# Side-chain replacements in a nanobody against a hydrogenase maturation protease

The target was the hydrogenase maturation protease of Betaproteobacteria: MHVVVIAVGNDARGDDALGPMLLTRVTEAGFTGVKTQLEFQLQVEHALDLAGADLVLFIDAAHGLRHPCELQELEPARATPAFSHALAPEAVLAVLEQLEGHAPPSFQLSVRGERFGLGEALSPLAEEAFDHAWELLATLLSAPGLLAWRRLAGMHRH

The starting nanobody, numbered sequentially along its chain, was: QVQLQESGGGLVQAGGSLRLSCAASGFIDSIFRMGWYRQAPGKEREFVAAIYLTGGTKYADSVKGRFTISRDNAKNTVYLQMNSLKPEDTAVYYCAARTILSTTSRPYWGQGTQVTVSS

A model of the two together, with the target as the first chain:
Amino acid sequence: MHVVVIAVGNDARGDDALGPMLLTRVTEAGFTGVKTQLEFQLQVEHALDLAGADLVLFIDAAHGLRHPCELQELEPARATPAFSHALAPEAVLAVLEQLEGHAPPSFQLSVRGERFGLGEALSPLAEEAFDHAWELLATLLSAPGLLAWRRLAGMHRH
Amino acid sequence: QVQLQESGGGLVQAGGSLRLSCAASGFIDSIFRMGWYRQAPGKEREFVAAIYLTGGTKYADSVKGRFTISRDNAKNTVYLQMNSLKPEDTAVYYCAARTILSTTSRPYWGQGTQVTVSS
């Protein structure tokens, strides 16, 4: 089982540090078969980093979430954006699909944050969401499986 | 919601064993992690052990090798087998569950069960 975990965020911008911090915890935990990658922003070339993966997990912080974290299965975008800077994960998957004829099953773990200012510390809301998100992330990576990840992602739909 | 019911606490001599149980009810399909925490008088609540939906486990260093967490999926019950108990294991033991459907960052907690280990 090859799992690619890509965290997106900037640890200098308040709660945008959630992804980088979670990825550090993943690296320290040493999950078997998990490759980690940290990016400030997704770019077209990151599609190549997903090649050969059995499962992909994107991690980011988001404003306005109802839950402390949310898990969503992703589909490749129908059209590649014209912009060459920050891409959504679905656009990166679409690029990979164009290159290789398929994309691996992919998911996004979004973690609740509230403030994203340069030089700001992690908010209390984000500190609590971090603990919740870490427990879910550890669940996903301790015995990775498409069925288990789809089950958990489907629970969020309500 | 999720409701948690602990049982199995009591008084035991040092070196003895106890088995705690935590039965979950309600929206149990959304639970991705269950675990045990403990709180001794005058101390902060501390992590003891956890079991994940996918079967992974984690233990506090102070209990590794002595405590075992397990789950009976058919009964939606998590157990904590505590062997080689020491007086410092004396605490109220709380079951905790995390669900993907929670709107807060706080886990669901049980009411706690007292474990007392006499020297």

No experiment stands behind these structures or binding outcomes; all are computed predictions.

## Design 1: lysine in place of Phe32

With lysine in place of Phe32 in the binder's CDR1, predicted binding deteriorated sharply. The phenylalanine had rested against His132, Glu135, Leu136 and Thr139 on a target helix, and its backbone had formed a hydrogen bond to Thr139. The lysine design could not be placed reliably on the target. Although Glu135 offered an opposite charge, a flexible cation was apparently a poor substitute for a broad nonpolar ring. The starting nanobody remained the parent, the best design so far and the basis for the next replacement.

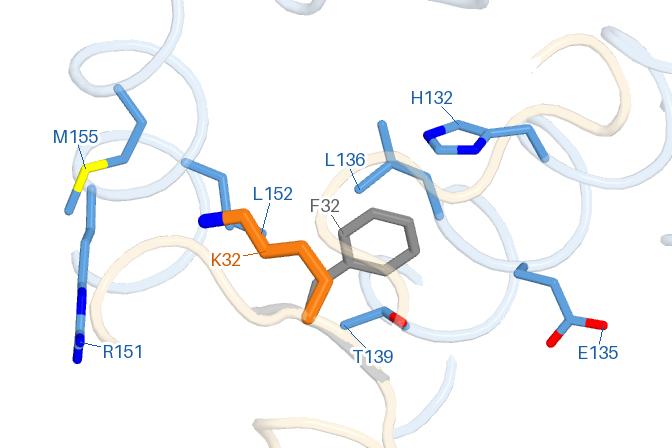
Lysine (new, orange) in place of Phe32 (old, gray), laid onto the parent's pose among target residues (blue) including His132, Glu135, Leu136 and Thr139. The close-ups each come from a single predicted structure, whose polar contacts are dashed; a bond that most other predictions lack is treated as absent in the text.

## Design 2: glycine in place of Ser105

Glycine in place of Ser105, in CDR3, raised the predicted affinity. The serine had lain against the target's Pro68 and Glu128 and hydrogen-bonded to the backbone of Ala129, whereas glycine only grazed this region. The binder's neighbouring Arg106 gained a salt bridge to target Glu128, although its Arg98 lost contact with target His132 and its Ile100 lost a backbone hydrogen bond to target His156. Glycine's conformational freedom may have let the loop settle so that the charges could pair. This design became the parent.

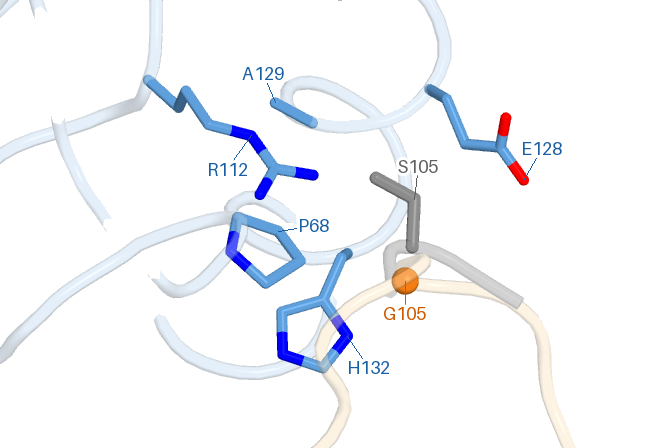
Glycine in place of Ser105, with target Pro68, Arg112, Glu128, Ala129 and His132.

## Design 3: tyrosine in place of Arg98

With tyrosine in place of Arg98 in CDR3, the modelled complex was less stable than the parent's. Both side chains lay against the target's Glu135, and the binder's Gly105 even gained a backbone hydrogen bond to target His132. Tyrosine thus preserved the contact but removed a positive charge beside an acidic residue, a plausible reason for the decline. The parent kept its arginine.

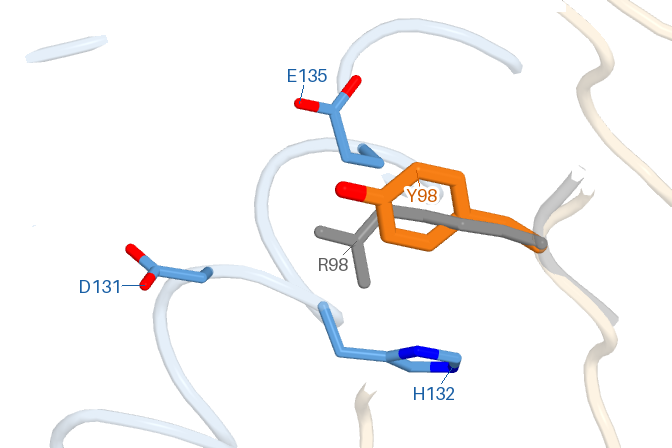
Tyrosine in place of Arg98, with target Asp131, His132 and Glu135.

## Design 4: lysine in place of Arg98

The computed verdict on lysine in place of Arg98 was strongly detrimental. Where arginine had leaned on the target's Glu135, lysine left the nanobody without a dependable binding position. Because lysine retained the charge yet fared worse than tyrosine, charge alone could not account for this site. A flat group, which arginine and tyrosine share, may have mattered more. The replacement was dropped.

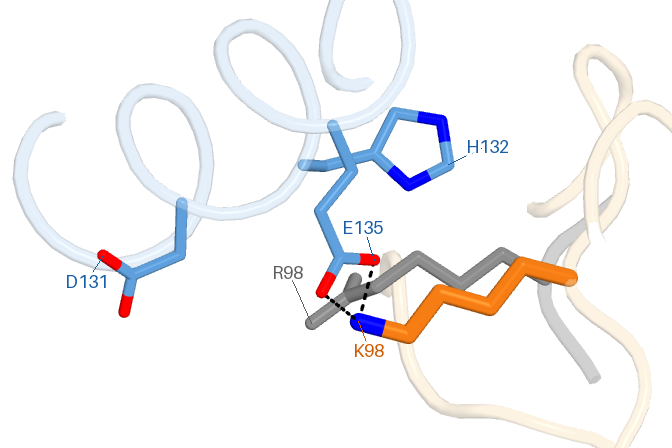
Lysine in place of Arg98, with target Asp131, His132 and Glu135.

## Design 5: valine in place of Gly56

With valine in place of Gly56 in CDR2, binding was expected to be stronger than the parent's. Glycine had merely brushed the target's Ser142 and Ala143, where a helix gives way to a loop. Valine sat firmly against Ser142, while the binder's Thr54 lost its hydrogen bond to the backbone of target Thr139. The added contact surface presumably outweighed that loss, and Val56 was carried forward alongside Gly105.

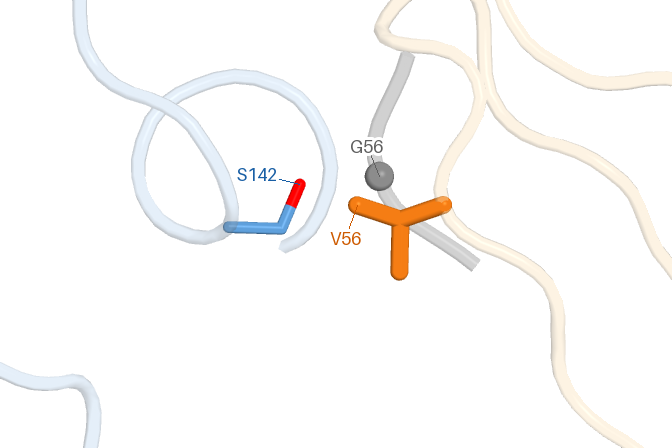
Valine in place of Gly56, beside target Ser142.

## Design 6: isoleucine in place of Asp29

For the design with isoleucine in place of Asp29 in CDR1, predicted binding deteriorated severely. The aspartate had made only glancing contact with the target's Arg151 and Met155, yet no trustworthy arrangement of the complex emerged with isoleucine. Such light contacts did not explain so large an effect. Attraction to Arg151 or a role in shaping CDR1 may have been involved. Asp29 was retained.

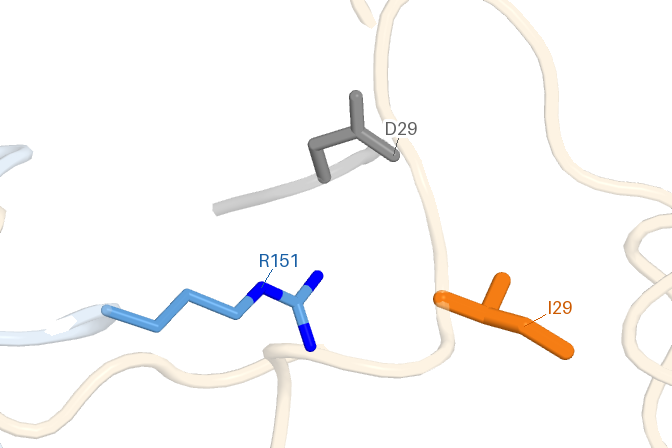
Isoleucine in place of Asp29, laid onto the parent's pose near target Arg151.

## Design 7: lysine in place of Arg98, with Val56 present

Lysine in place of Arg98, now in the parent carrying Val56, greatly lowered the predicted affinity. Arginine had again rested on the target's Glu135, and the lysine design again had no well-defined placement. The gain in CDR2 evidently did not compensate for this change in CDR3, and the parent stood.

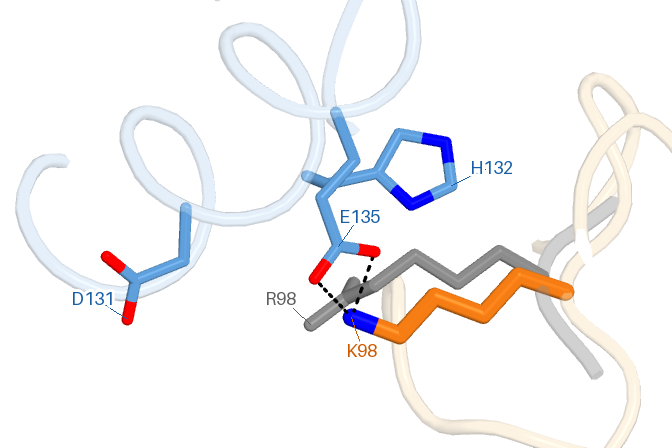
Lysine in place of Arg98, near target Asp131, His132 and Glu135.

## Design 8: proline in place of Arg98

With proline in place of Arg98, the complex was predicted to be far less stable. No credible bound structure remained to compare with arginine's contact at target Glu135. Proline lacks arginine's reach and flat charged tip, and it also constrains the backbone, so it may have disturbed the CDR3 residues that follow. It was not kept.

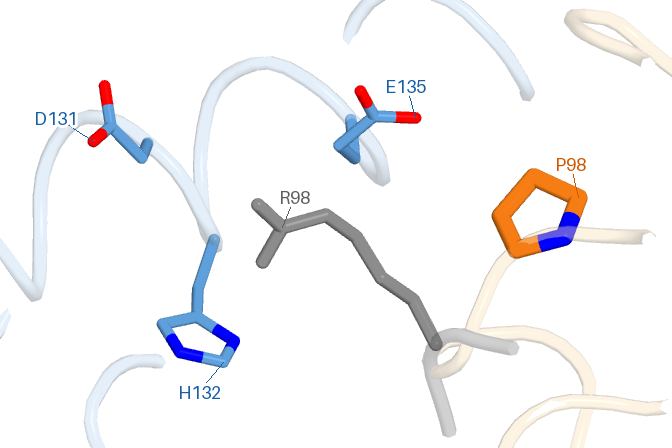
Proline in place of Arg98, with target Asp131, His132 and Glu135.

## Design 9: leucine in place of Phe32

Leucine in place of Phe32 was computed to be highly detrimental. The parent's ring had spanned the target's His132, Glu135, Leu136 and Thr139, but with leucine the nanobody's position became uncertain. Leucine is nonpolar too, though smaller and not flat, which suggested that this helical surface selected for shape as well as hydrophobicity. Phe32 stayed.

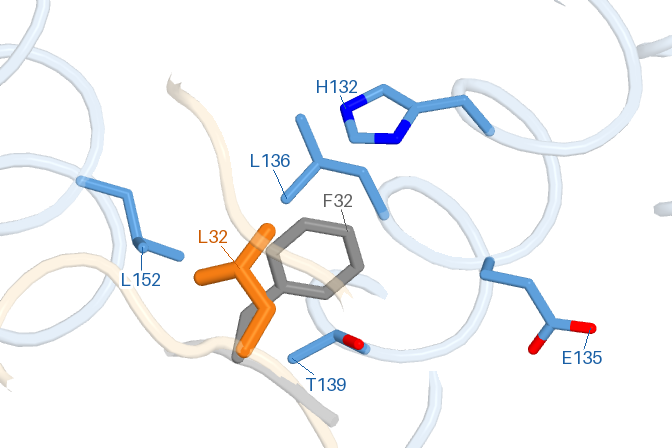
Leucine in place of Phe32, laid onto the parent's pose with target His132, Glu135, Leu136, Thr139 and Leu152.

## Design 10: histidine in place of Phe32

With histidine in place of Phe32, binding was expected to be much weaker than the parent's. This design also lacked a reliable placement, so no new contacts could be assigned. Histidine preserves a flat ring, but a smaller and more polar one, probably ill suited to lying against the target's Leu136. The parent was unchanged.

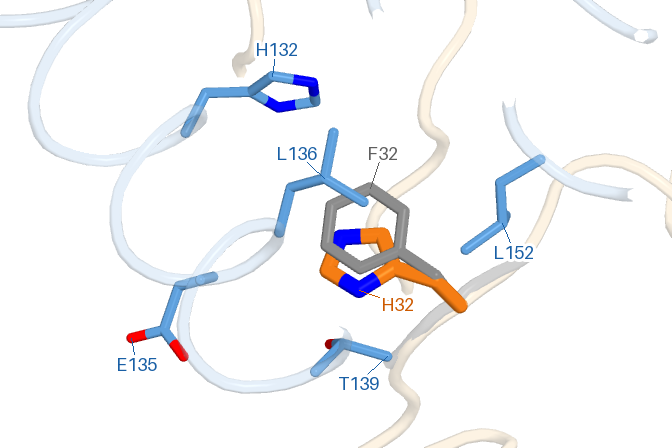
Histidine in place of Phe32, laid onto the parent's pose with target His132, Glu135, Leu136, Thr139 and Leu152.

## Design 11: isoleucine in place of Phe32

For the design with isoleucine in place of Phe32, modelled binding deteriorated greatly. Isoleucine still met the target's Glu135 and Leu136 but no longer covered His132 or Thr139. Other binder residues adjusted: Tyr52 exchanged its hydrogen bond to target Glu135 for simple contact, Leu53 went from target Leu152 to Thr139, and Arg98 gained a salt bridge to Glu135. Even that ion pair apparently failed to make up for the lost contacts, and the replacement was discarded.

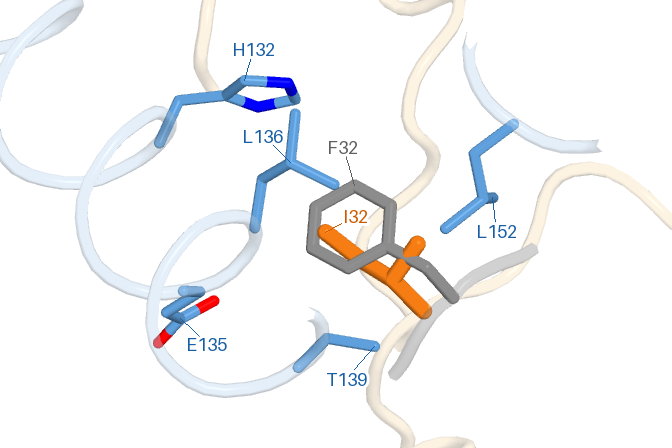
Isoleucine in place of Phe32, with target His132, Glu135, Leu136, Thr139 and Leu152.

## Design 12: aspartate in place of Val56

Aspartate in place of Val56 steeply lowered the predicted affinity. It touched the target's Ser142 as valine had, but hydrogen bonds disappeared elsewhere, between binder Tyr52 and target Glu135 and between the backbone of binder Thr99 and target His132. A carboxylate is costly to withdraw from water, and without a positive partner it may have unsettled the wider interface. Val56 was kept.

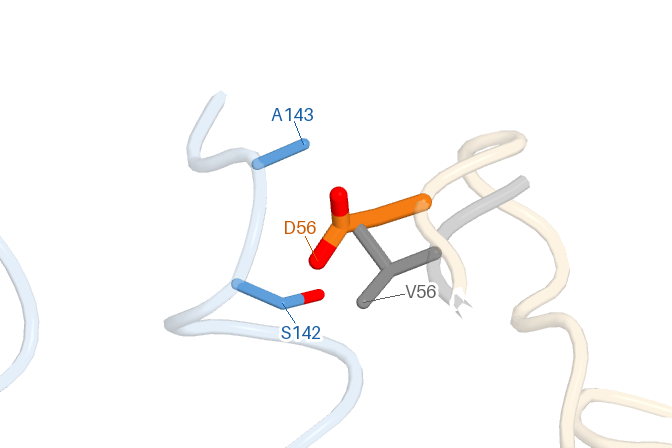
Aspartate in place of Val56, with target Ser142 and Ala143.

## Design 13: alanine in place of Thr104

With alanine in place of Thr104 in CDR3, the modelled complex was much less stable. Both residues only skimmed the target's Pro68, Arg112 and Glu128, so the contacts offered no explanation. Threonine's branched, hydroxyl-bearing side chain may have supported the conformation of the loop itself. The parent retained it.

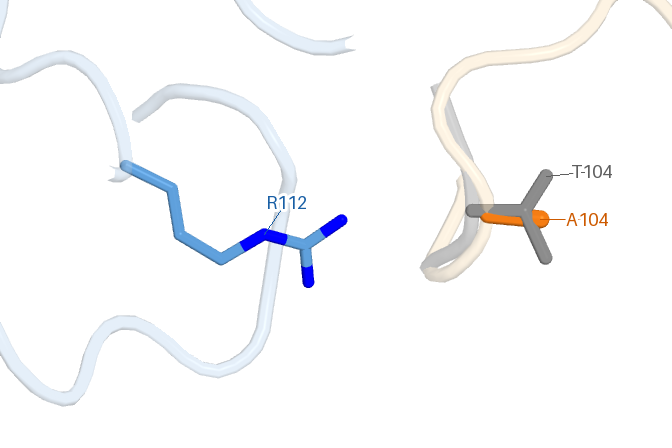
Alanine in place of Thr104, near target Arg112.

## Design 14: threonine in place of Leu53

The computed verdict on threonine in place of Leu53, in CDR2, was strongly detrimental. Leucine had made a nonpolar contact with the target's Leu152. The shorter, more polar threonine found no consistent partner, and the nanobody adopted a different pose. Hydrophobic reach at this position seemed to help fix the binder's orientation, and the design was set aside.

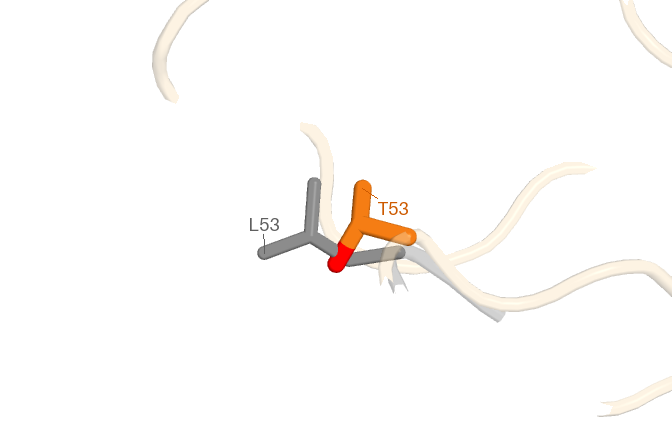
Threonine in place of Leu53, with the parent laid onto the new pose and no target residue close enough to be drawn.

## Design 15: phenylalanine in place of Leu53

With phenylalanine in place of Leu53, binding was expected to be stronger than the parent's. The ring kept leucine's contact with target Leu152 and extended to Thr139, Ala148 and Arg151, bridging neighbouring helices. The binder's Thr54 lost its contact with target Ala143. Together with the threonine result, this suggested a site with room for a large nonpolar group. Phe53 joined Val56 and Gly105 in the new parent.

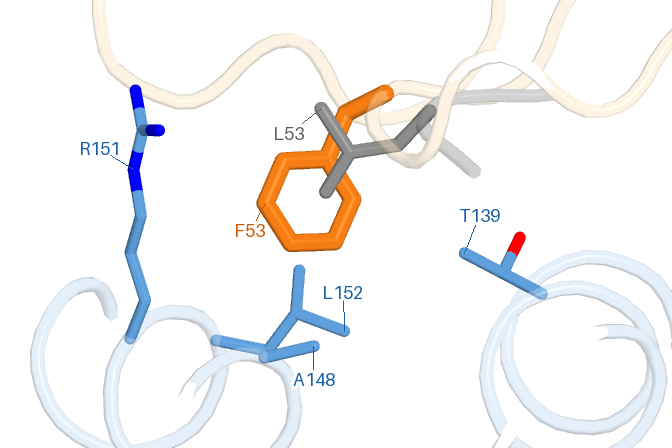
Phenylalanine in place of Leu53, with target Thr139, Ala148, Arg151 and Leu152.

## Design 16: alanine in place of Arg106

For the design with alanine in place of Arg106 in CDR3, predicted binding deteriorated. Arginine had lain along the target's Glu128 and formed a salt bridge with it, whereas alanine made no lasting contact. The binder's Arg98, which in this parent touched and hydrogen-bonded to target His132, lost those interactions as well. The result was consistent with a useful role for the salt bridge that had appeared with Gly105. Arg106 stayed.

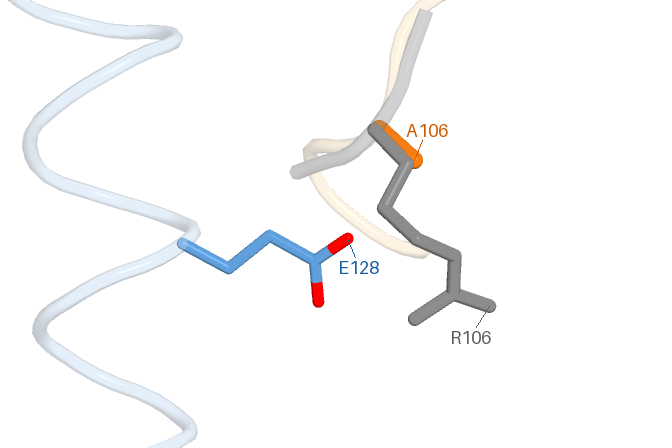
Alanine in place of Arg106, near target Glu128.

## Design 17: tyrosine in place of Phe32

Tyrosine in place of Phe32 greatly lowered the computed affinity. It retained the parent's contacts with target His132, Glu135 and Leu136 and added Thr139 and Leu152. In the binder's CDR3, however, Arg98 let go of target His132, and Arg106 no longer lay closely against target Glu128. The extra hydroxyl may have been hard to accommodate beside the target's leucines, shifting the fit elsewhere. Despite its broader contact, tyrosine was not adopted.

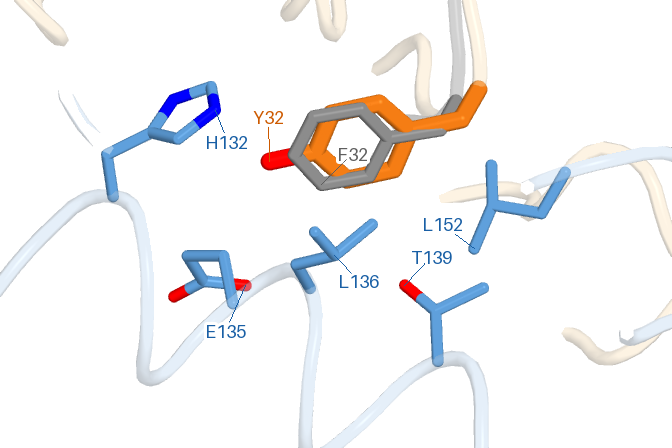
Tyrosine in place of Phe32, with target His132, Glu135, Leu136, Thr139 and Leu152.

## Design 18: lysine in place of Arg98, with Phe53 present

With lysine in place of Arg98 in the parent carrying Phe53, the complex was predicted to be far less stable. Here arginine had contacted the target's His132 and Glu135 and formed a hydrogen bond to the histidine. Lysine once more yielded no convincing bound structure, suggesting that its amine could not stand in for the planar guanidinium group. Arg98 was retained.

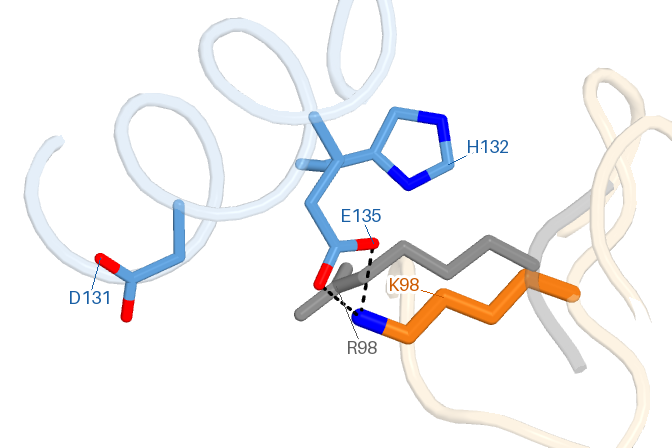
Lysine in place of Arg98, beside target Asp131, His132 and Glu135.

## The best design

The best design overall was design 15, which combined phenylalanine in place of Leu53, valine in place of Gly56 and glycine in place of Ser105. It was predicted to bind far better than the starting nanobody, and its interface was modelled with confidence.

Its sequence was: QVQLQESGGGLVQAGGSLRLSCAASGFIDSIFRMGWYRQAPGKEREFVAAIYFTGVTKYADSVKGRFTISRDNAKNTVYLQMNSLKPEDTAVYYCAARTILSTTGRPYWGQGTQVTVSS

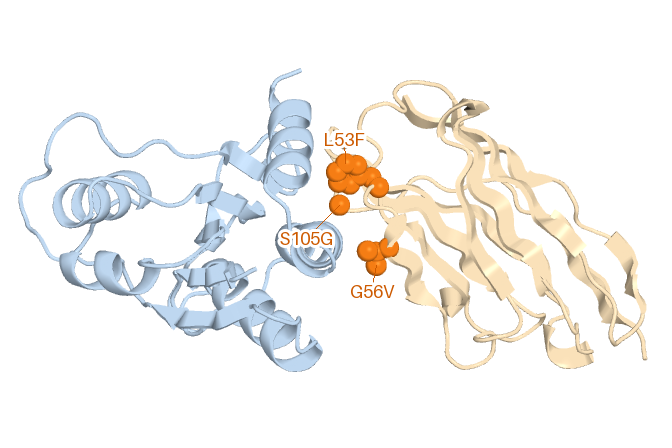
The whole final complex, with the target pale blue, the binder pale orange and the side chains that differ from the start as orange spheres.

## What this target wants from a binder

The predictions favored nonpolar aromatic rings against the target's helices. At binder position 32, facing target His132, Glu135 and Leu136, phenylalanine far surpassed every alternative tried. At binder position 53, phenylalanine surpassed leucine, reaching from target Thr139 to Ala148, Arg151 and Leu152. Nearby, at binder position 56, the small nonpolar valine was preferred against target Ser142.

Beside the target's glutamates, the predictions favored arginine: binder Arg98 at target Glu135 and His132, and binder Arg106 at target Glu128, the latter pairing seen once position 105 was glycine. The binder's Arg33 and Tyr52 also engaged target Glu135, and its Ile100 nestled among target Leu136, Leu152, Met155 and His156. The CDR3 backbone added hydrogen bonds to target His67, Arg112 and His132. The residues making these supporting contacts were never replaced, so their preferences remained untested.

The predictions disfavored charged, aliphatic or more polar aromatic side chains at binder position 32, a short polar one at 53, a negative charge at 56 and removal of the arginine at 106. They also argued against treating lysine as equivalent to Arg98, and against assuming that the binder's Asp29 and Thr104 were free to change because they made so little contact with the target.